How does a binder grip an exposed strand where greasy side chains alternate with charged ones? The target, a bacterial flavodoxin, presents such a strand beside a helix, so a partner has backbone hydrogen bonds, nonpolar packing and charge to reconcile. The binder here is a nanobody, numbered sequentially along its chain. Every structure and outcome below is a computer prediction, and none has been measured.

Target sequence: MGKVLVLYHSASGNTATMARLVAEGAGLIPGTEVRLREVDVASPEDVHWCDGLAVGSPTNMGVLSWKMKRFWDEAMFDYWGKVACAFSSSGGWGGGSEIACQSLQMVLMNFGFLVFGVTDYAGKMTTCHYGAVAAREPRDGEVQGSVQAVGAAAGRVGGGRGRRPEGPAPARQAGIGDAAGVTTDYFFG

Starting nanobody: QVQLVETGGGLVQAGGSLRLSCAASGNTSNIIKNGWYRQAPGKQRELVAAITSDGSTDYADSVQGRFTISRDNAKNAVYLQMNSLTPEDTAVYFCNAEVLYGGNPDRIDFYWGQGTQVTVSS

Modelled complex:
């Protein structure tokens, strides 16, 4: 059962719209509990509660907003083992929102979060490898879908606690003799 | 905090109608939005219909004009009237609630029911 916190700061409402889409996306994952919190009224107890975190702010001068930075500068705990992803909105495409997502991720790594990105394409022109991004309000359906996909990823990864069991090793090399050919190397944990 | 229980699912012939009910209990005074979602086998949940505390409604394109969401505040219940059903409407239907934590609009908790099966046969 995954617990996902969506934590955001929004100055003009664009990041708040993204945060709601992230929360909706996480809620599409069965068994996921979701909390949506604006940064000025969030608490350390909200972060402790979650298994997965999606954190977002406007892109301000290429990085996270000062209000979001303050929340983390004042945090007194570490969060080892929790998973996290980022989202951000800028004034226009090319306005630095992927860089802002990376700045959020750097902050989160200082607290022991395992940061993740989404590997799938969210349509023809949109990816979320470094977090969800938008230019202004995410009104386009492909952009909205990409933001929701980051939320769904947070629900899936948070539900599994971001851990994989040590999976089967890559296939082992074939032994001597008749086992050659299509034999694959692997190992087990 | 809030518990949700869906009822009213079942087997119905194509072209038929069904009414789902979602009863809310617990700390229900801060519910600001209710929704009905559905999940067909092998698919993600999808929004079907939503209603806000001020009565505004929203519907998925696939159900517009056939389904109606409504709320009875005295009973703390939300309904989905489903008309002109087709086999593509076959799914588990879930209700949800968005609830202000401590009455604060900047803090929202999301709650889900356990779901009710709707099967539309041809």
């Amino acid at each position: 059962m995954g617990k996902v916190l969506v934590l955001y700061h929004s100055a003009s409402g664009n990041t708040a719209t993204m945060a709601r889409l992230v929360a909706e996306g996480a809620g599409l994952i069965p068994g996921t509990e979701v909390r949506l919190r604006e940064v000025d009224v969030a608490s350390p107890e909200d972060v402790h509660w979650c298994d997965g975190l999606a954190v977002g702010s406007p892109t301000n001068m290429g990085v996270l907003s000062w209000k979001m930075k303050r929340f983390w500068d004042e945090a007194m705990f570490d969060y080892w083992g929790k998973v996290a992803c980022a989202f951000s909105s800028s004034g226009g495409w090319g306005g630095g929102s992927e860089i802002a997502c990376q700045s959020l991720q750097m902050v989160l790594m200082n607290f022991g979060f395992l940061v993740f990105g989404v590997t799938d394409y969210a349509g023809k022109m949109t990816t979320c490898h470094y977090g969800a991004v938008a230019a202004r309000e995410p009104r386009d359906g492909e952009v909205q879908g990409s933001v929701q996909a980051v939320g769904a990823a947070a629900g899936r990864v948070g539900g599994g606690r971001g851990r994989r069991p040590e999976g089967p090793a890559p296939a082992r090399q074939a032994g001597i003799g008749d086992a050659a050919g299509v034999t694959t190397d692997y190992f087990f944990g | 905090q809030v518990q949700l229980v869906e009822t009213g699912g079942g087997l119905v012939q194509a072209g038929g109608s069904l009414r789902l009910s979602c009863a809310a209990s617990g700390n229900t005074s801060n519910i600001i939005k209710n929704g009905w979602y559905r999940q067909a086998p092998g698919k993600q949940r999808e929004l079907v219909a939503a209603i806000t505390s001020d009565g505004s409604t929203d519907y998925a394109d696939s159900v517009q004009g056939r389904f109606t969401i409504s709320r009875d505040n005295a009973k703390n219940a939300v309904y989905l009237q489903m008309n002109s059903l087709t086999p593509e409407d076959t799914a588990v239907y879930f209700c949800n609630a968005e609830v202000l934590y401590g009455g604060n609009p900047d803090r929202i908790d999301f709650y889900w029911g356990q779901g009710t099966q709707v099967t539309v046969s041809s």

In the starting model, the binder's CDR3 loop runs along the target strand from Val34 to Glu38, while its framework rests on the target's Gly27 and Leu28. All swaps are made in the binder.

Design 1. What does R107K+D109N do to the starting nanobody? Binder Arg107 packs against the target's Arg37 and Val41 and forms a salt bridge with its Asp46. Binder Asp109 pairs with that same Arg37.

Prediction: Affinity rises, and this becomes the best design so far. Lys107 keeps the packing and hydrogen-bonds to the target's Val41 backbone, while Asn109 hydrogen-bonds to Arg37. Both salt bridges go, but easing the crowding of positive charges near Arg37 may compensate.

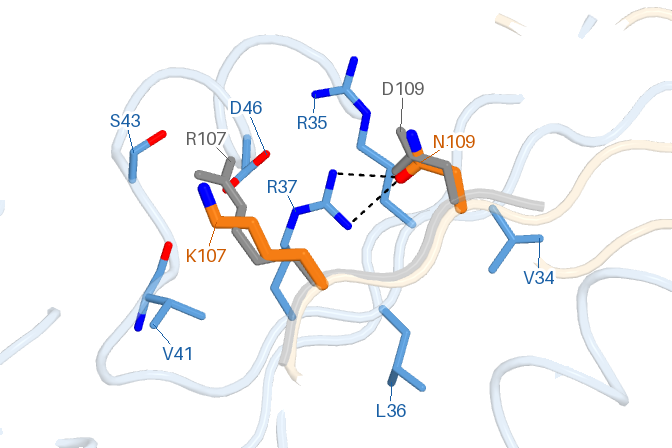
R107K+D109N near target Arg37, Val41 and Asp46, with old side chains gray, new ones orange and target residues blue. Each close-up shows one of several predicted models, with close polar atoms joined by dashes; the text goes by what most predictions agree on, which may be fewer bonds.

Design 2. How does K33Y+D106P+F110E fare on top of those swaps? Binder Lys33 sits near the target's like-charged Arg20. Asp106 bonds backbone to backbone with target Glu38, and Phe110 does so with target Val34 while packing against Ala23, Val34 and Leu36.

Prediction: Affinity falls sharply, and no reliable binding arrangement emerges. Glutamate would put a charge on a nonpolar patch, and proline could distort the paired backbone.

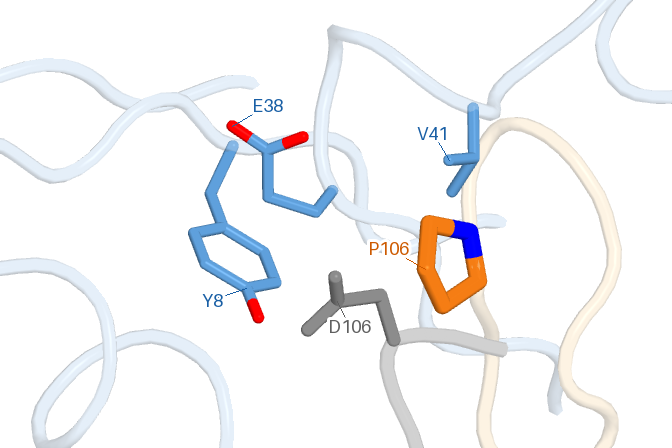
D106P, overlaid on the earlier design's pose, near target Tyr8, Glu38 and Val41.

Design 3. What about Y101K+D106T+N109P? Binder Tyr101 only grazes the target's Arg37, Asp106 lies against its Glu38, and Asn109 hydrogen-bonds to Arg37.

Prediction: The set is strongly deleterious, leaving the binder's placement uncertain. Proline is a plausible culprit, since it removes both the asparagine's hydrogen bond and a backbone NH in the middle of the pairing segment.

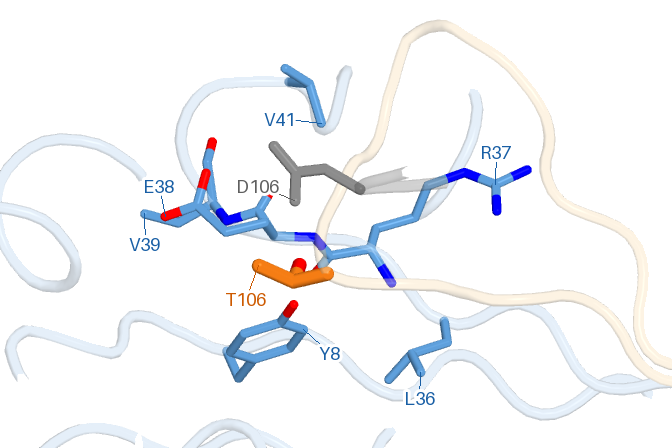
D106T, overlaid on the earlier design's pose, near target Arg37, Glu38 and Val41.

Design 4. Where does Y101L+K107A+I108V lead? Binder Tyr101 brushes the target's Arg37, and Lys107 touches its Arg37 and Val41. Ile108 packs against target Leu36 and hydrogen-bonds along the strand at Leu36 and Arg37.

Prediction: Affinity rises, giving a new best design so far. Val108 preserves the isoleucine's contacts, Leu101 stays peripheral, and binder Asp106 now reaches target Val41. Ala107 still packs against Arg37 without bringing a positive charge, which may help, although the three swaps cannot be separated.

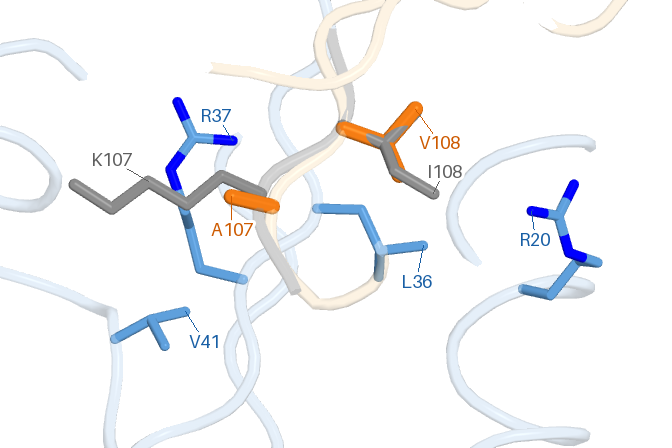
I108V and K107A beside target Leu36, Arg37 and Val41.

Design 5. What follows from adding K33H+E98A+F110I to design 4? Binder Lys33 lies near the target's Arg20, with which binder Glu98 forms a salt bridge. Phe110 covers target Ala23 and Val34.

Prediction: A large fall in affinity comes with a shift in the binder's position. All three new residues touch target Phe187, Ala98 only faintly, and His33 also engages Tyr186. Ile110 holds Val34 but leaves Ala23. These new contacts apparently do not replace the lost salt bridge and aromatic packing.

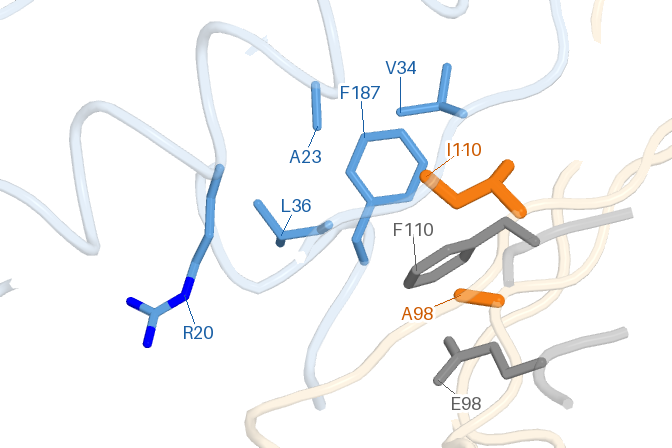
F110I and E98A with target Arg20, Ala23, Val34 and Phe187.

Design 6. What is the effect of D106Q+V108Y+N109I? These three binder positions meet the target strand at Glu38, Leu36 and Arg37, respectively.

Prediction: Affinity drops steeply, and the model finds no convincing fit. Tyrosine may be too bulky against Leu36, and isoleucine's side chain cannot hydrogen-bond to Arg37.

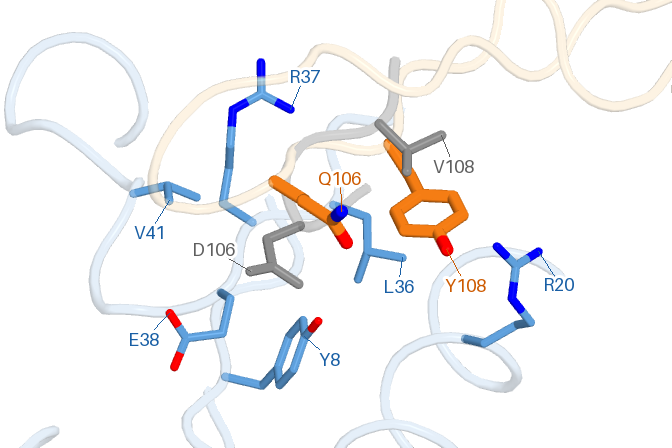
D106Q and V108Y, overlaid on the earlier design's pose, near target Leu36, Arg37 and Glu38.

Design 7. How does D106K+F110W compare with design 4? Binder Asp106 packs against the target's Val41 and like-charged Glu38, while Phe110 rests on its Ala23 and Val34.

Prediction: The pair is neutral, so design 4 stays in place. Lys106 removes the like-charge pairing, Trp110 extends to target Leu36, and binder Arg45 gains a backbone hydrogen bond with target Leu28. These contacts look favorable and do not explain the lack of gain.

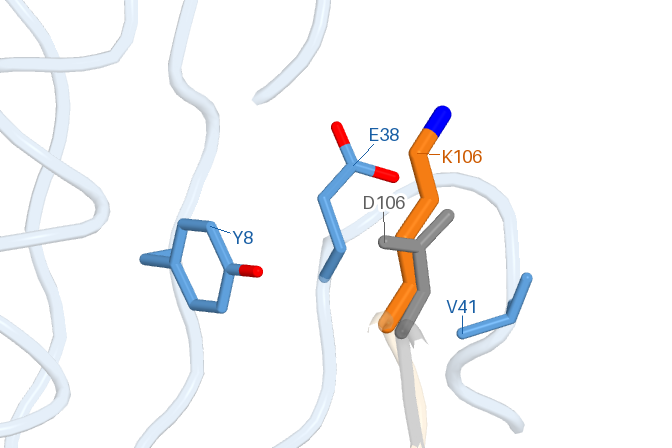
D106K beside target Tyr8, Glu38 and Val41.

Design 8. What happens with N104D+A107D+F110A? Binder Asn104 skims the target's Val41, Ala107 rests on its Arg37, and Phe110 lies over its Ala23 and Val34.

Prediction: The swaps are highly deleterious, with no dependable model of the complex. Alanine would leave the nonpolar patch largely uncovered, and the added acids might be repelled by target Glu38 and Asp46.

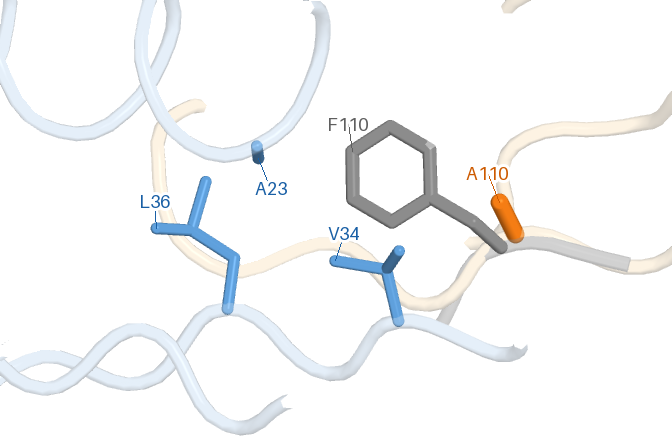
F110A, overlaid on the earlier design's pose, near target Ala23, Val34 and Leu36.

Design 9. What does D106S+A107R+V108I bring? Binder Asp106 packs against the target's Glu38 and Val41, Ala107 against its Arg37, and Val108 against its Leu36.

Prediction: Affinity falls a long way. Ser106 keeps only the backbone bond, while Ile108 makes the same contacts as valine. Arg107 regains Val41 and the salt bridge to target Asp46, but again sets its charge beside Arg37. That repulsion, perhaps together with the lost packing at 106, could outweigh the extra contacts.

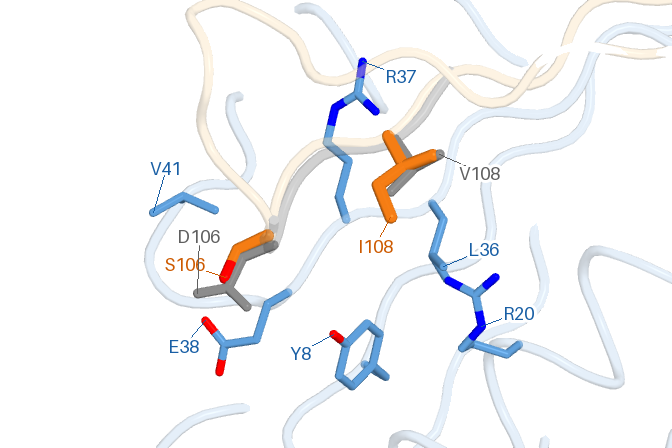
V108I and D106S with target Leu36, Arg37, Glu38 and Val41.

Design 10. What comes of N104D+N109A? Binder Asn104 has only a glancing contact with the target's Val41, and Asn109 hydrogen-bonds to its Arg37.

Prediction: Affinity declines severely, and the binder has no well-defined placement. Losing the hydrogen bond is a likely cause, though Asp104 also appears in design 8 and may share the blame.

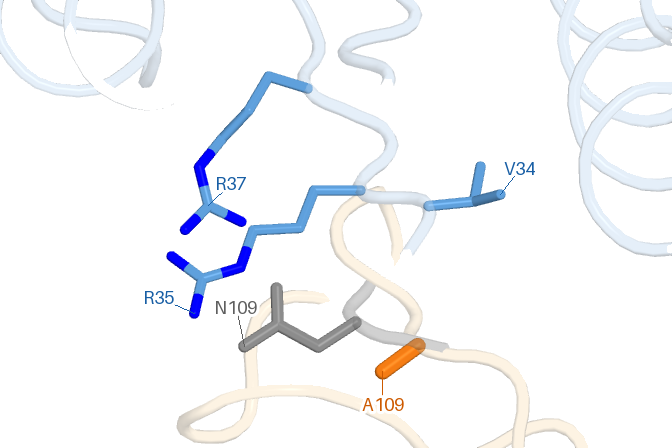
N109A near target Val34, Arg35 and Arg37.

Design 11. How does D106K+V108I+F110W turn out? In design 4, binder Asp106 faces the target's Glu38, Val108 sits on its Leu36, and Phe110 covers its Ala23 and Val34.

Prediction: The combination is beneficial and becomes the best design so far. Lys106 packs against Glu38, Ile108 and Trp110 both touch Leu36, and binder Asn109 gains packing against target Arg35. Only Ile108 distinguishes this from the neutral design 7, so its extra carbon appears to help in this setting, perhaps by filling space beside the tryptophan.

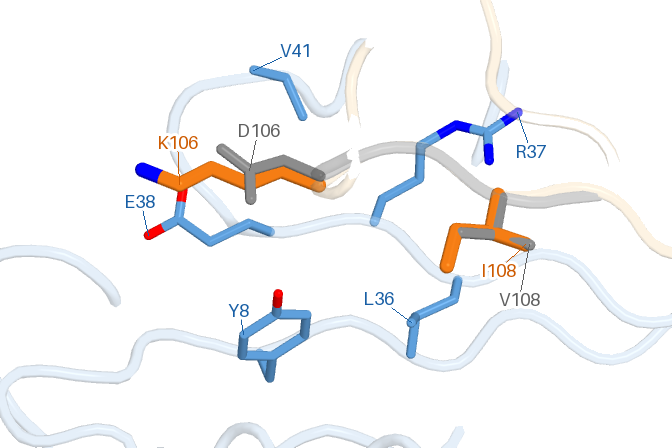
D106K and V108I beside target Leu36, Arg37 and Glu38.

Design 12. What does L101R+N104T+K106G do to design 11? Binder Leu101 and Asn104 lightly touch the target's Arg37 and Val41, respectively. Lys106 packs against target Glu38 and bonds to its backbone.

Prediction: Affinity is about unchanged, and design 11 is retained. Gly106 keeps just the backbone bond, and Thr104 packs against Val41. Arg101 reaches target Asp46 and the Val41 backbone but lies against the like-charged Arg37. Gains and losses may cancel.

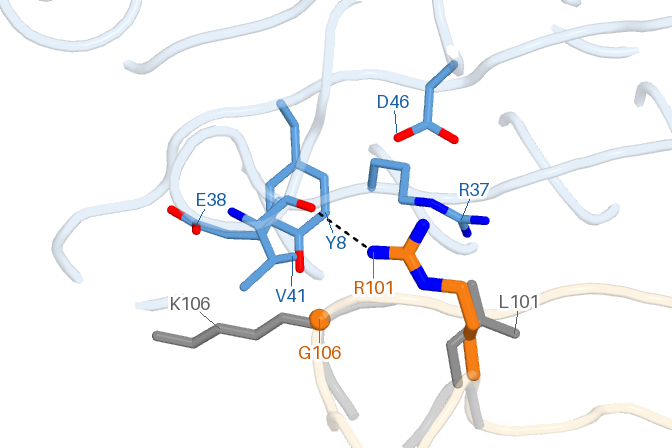
K106G and L101R with target Arg37, Glu38, Val41 and Asp46.

Design 13. What is the result of L101E+N104S+W110V? Binder Leu101 and Asn104 sit at the fringe of the interface, and Trp110 spans the target's Ala23, Val34 and Leu36.

Prediction: There is a large loss of affinity, with no trustworthy binding geometry. Valine probably covers too little of the patch, in keeping with the other nonaromatic residues tried at 110, though each came with other swaps.

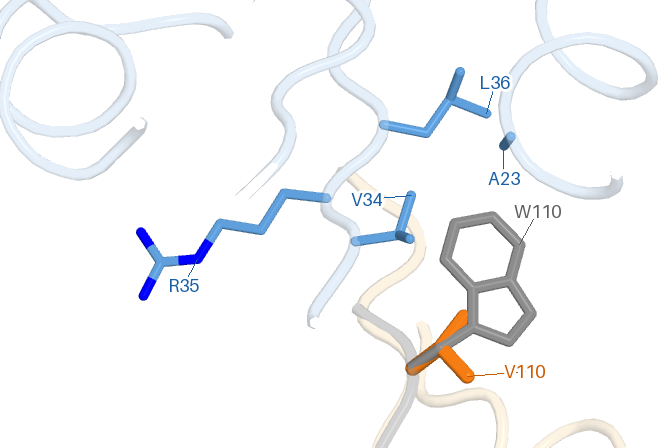
W110V, overlaid on the earlier design's pose, near target Ala23, Val34 and Leu36.

Design 14. How about N104Q+A107S+I108W? Binder Asn104 grazes the target's Val41, Ala107 touches its Arg37, and Ile108 packs against its Leu36.

Prediction: This set is strongly deleterious, and the model cannot place the binder with confidence. Like tyrosine earlier, tryptophan at 108 may be too large to let the two backbones meet.

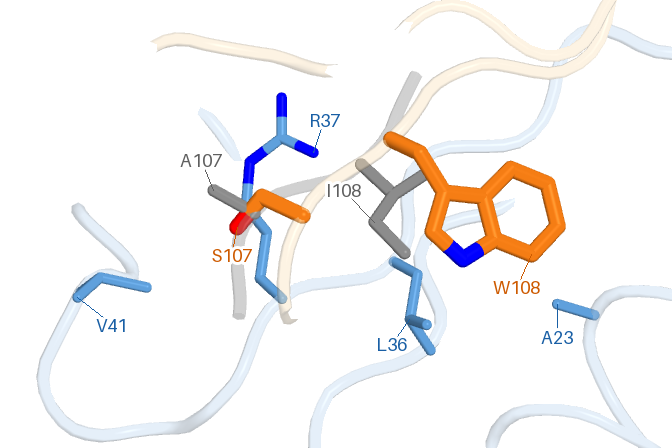
I108W and A107S, overlaid on the earlier design's pose, near target Leu36, Arg37 and Val41.

Design 15. Where does L101F+N104G+K106G leave things? Binder Leu101 and Asn104 make faint contact with the target's Arg37 and Val41, and Lys106 lies along its Glu38.

Prediction: Affinity falls greatly. Phe101 packs against Arg37, Gly104 has no lasting contact, and Gly106 retains only its backbone bond. The neutral design 12 also has Gly106, so the difference lies at 101 and 104. Two nearby glycines may loosen the loop, with no Arg101 or Thr104 contacts to compensate.

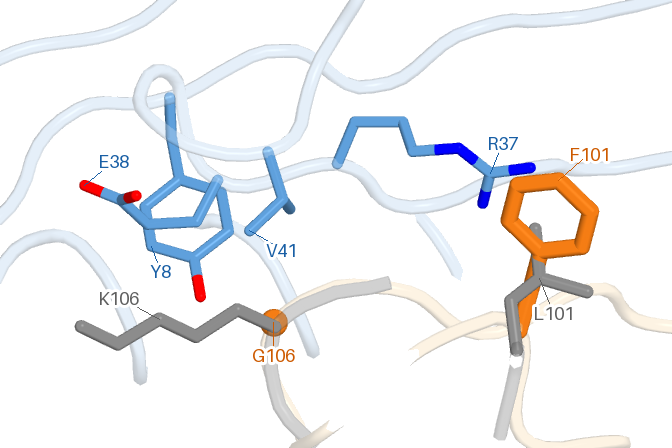
K106G and L101F with target Arg37, Glu38 and Val41.

Design 16. What does A107L+I108L+N109S do? Binder Ala107 rests on the target's Arg37 and Ile108 on its Leu36. Asn109 packs against target Arg35 and hydrogen-bonds to Arg37.

Prediction: Affinity drops heavily, and no credible complex forms in the model. Serine may be too short to reach Arg37. Leucine at 108 lacks the branching next to the backbone that makes isoleucine and valine well suited to strands.

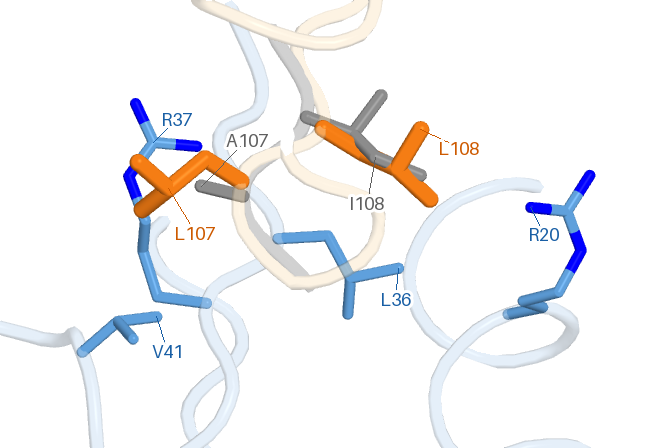
I108L and A107L, overlaid on the earlier design's pose, near target Leu36, Arg37 and Val41.

Design 17. What happens with L101A+N104P+I108L? Binder Leu101 and Asn104 hardly meet the target, while Ile108 packs against and hydrogen-bonds to its Leu36.

Prediction: The swaps are severely deleterious, leaving the binding mode unresolved. Leu108 recurs from design 16, suggesting that shape matters here as well as greasiness, although proline could also bend the loop unfavorably.

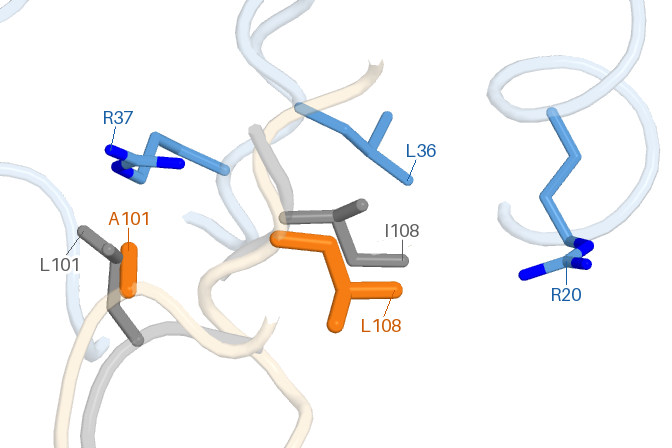
I108L and L101A, overlaid on the earlier design's pose, near target Arg20, Leu36 and Arg37.

Design 18. How does L101V+K106I+I108H fare? Binder Leu101 brushes the target's Arg37, Lys106 packs against its Glu38, and Ile108 sits on its Leu36.

Prediction: Affinity falls sharply, with no reliable placement of the binder. Histidine's polar ring is probably a poor match for Leu36, though the other swaps may contribute.

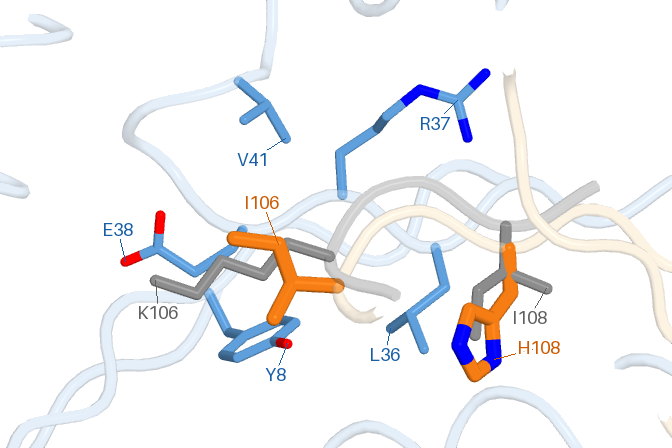
K106I and I108H, overlaid on the earlier design's pose, near target Leu36, Arg37 and Glu38.

The best design overall is design 11, which differs from the start by Y101L+D106K+R107A+D109N+F110W, with Ile108 restored. Its predicted affinity is far higher than the starting nanobody's, though confidence in the modelled interface is only moderate.

Final nanobody: QVQLVETGGGLVQAGGSLRLSCAASGNTSNIIKNGWYRQAPGKQRELVAAITSDGSTDYADSVQGRFTISRDNAKNAVYLQMNSLTPEDTAVYFCNAEVLLGGNPKAINWYWGQGTQVTVSS

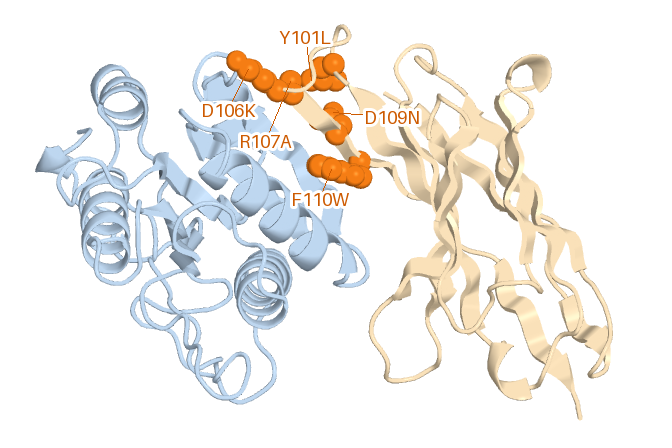
The whole final complex, with the target pale blue, the binder pale orange and side chains that differ from the start as orange spheres.

For this target, the predictions favor a CDR3 whose residues 106, 108 and 110 pair backbone to backbone with the target's Glu38, Leu36 and Val34. The binder's framework supports this, with Tyr37 and Arg45 on target Leu28, Gln39 on Pro30 and Trp112 on Gly27.

The preferred side chains are an aromatic at 110 to cover the target's Ala23, Val34 and Leu36, and isoleucine or valine at 108, with isoleucine ahead when Lys106 and Trp110 are present. Position 109 suits a hydrogen-bond partner for target Arg37, such as asparagine. A small alanine serves at 107, and lysine fits at 106 beside target Glu38, although neither shows a benefit in isolation.

The predictions argue against nonaromatic residues at 110, rings or leucine at 108, loss of the polar contact at 109, and proline in the pairing segment. They also caution against arginine at 107, next to the target's Arg37. Because the swaps come in groups, these warnings rest on patterns across designs rather than on tests of single residues.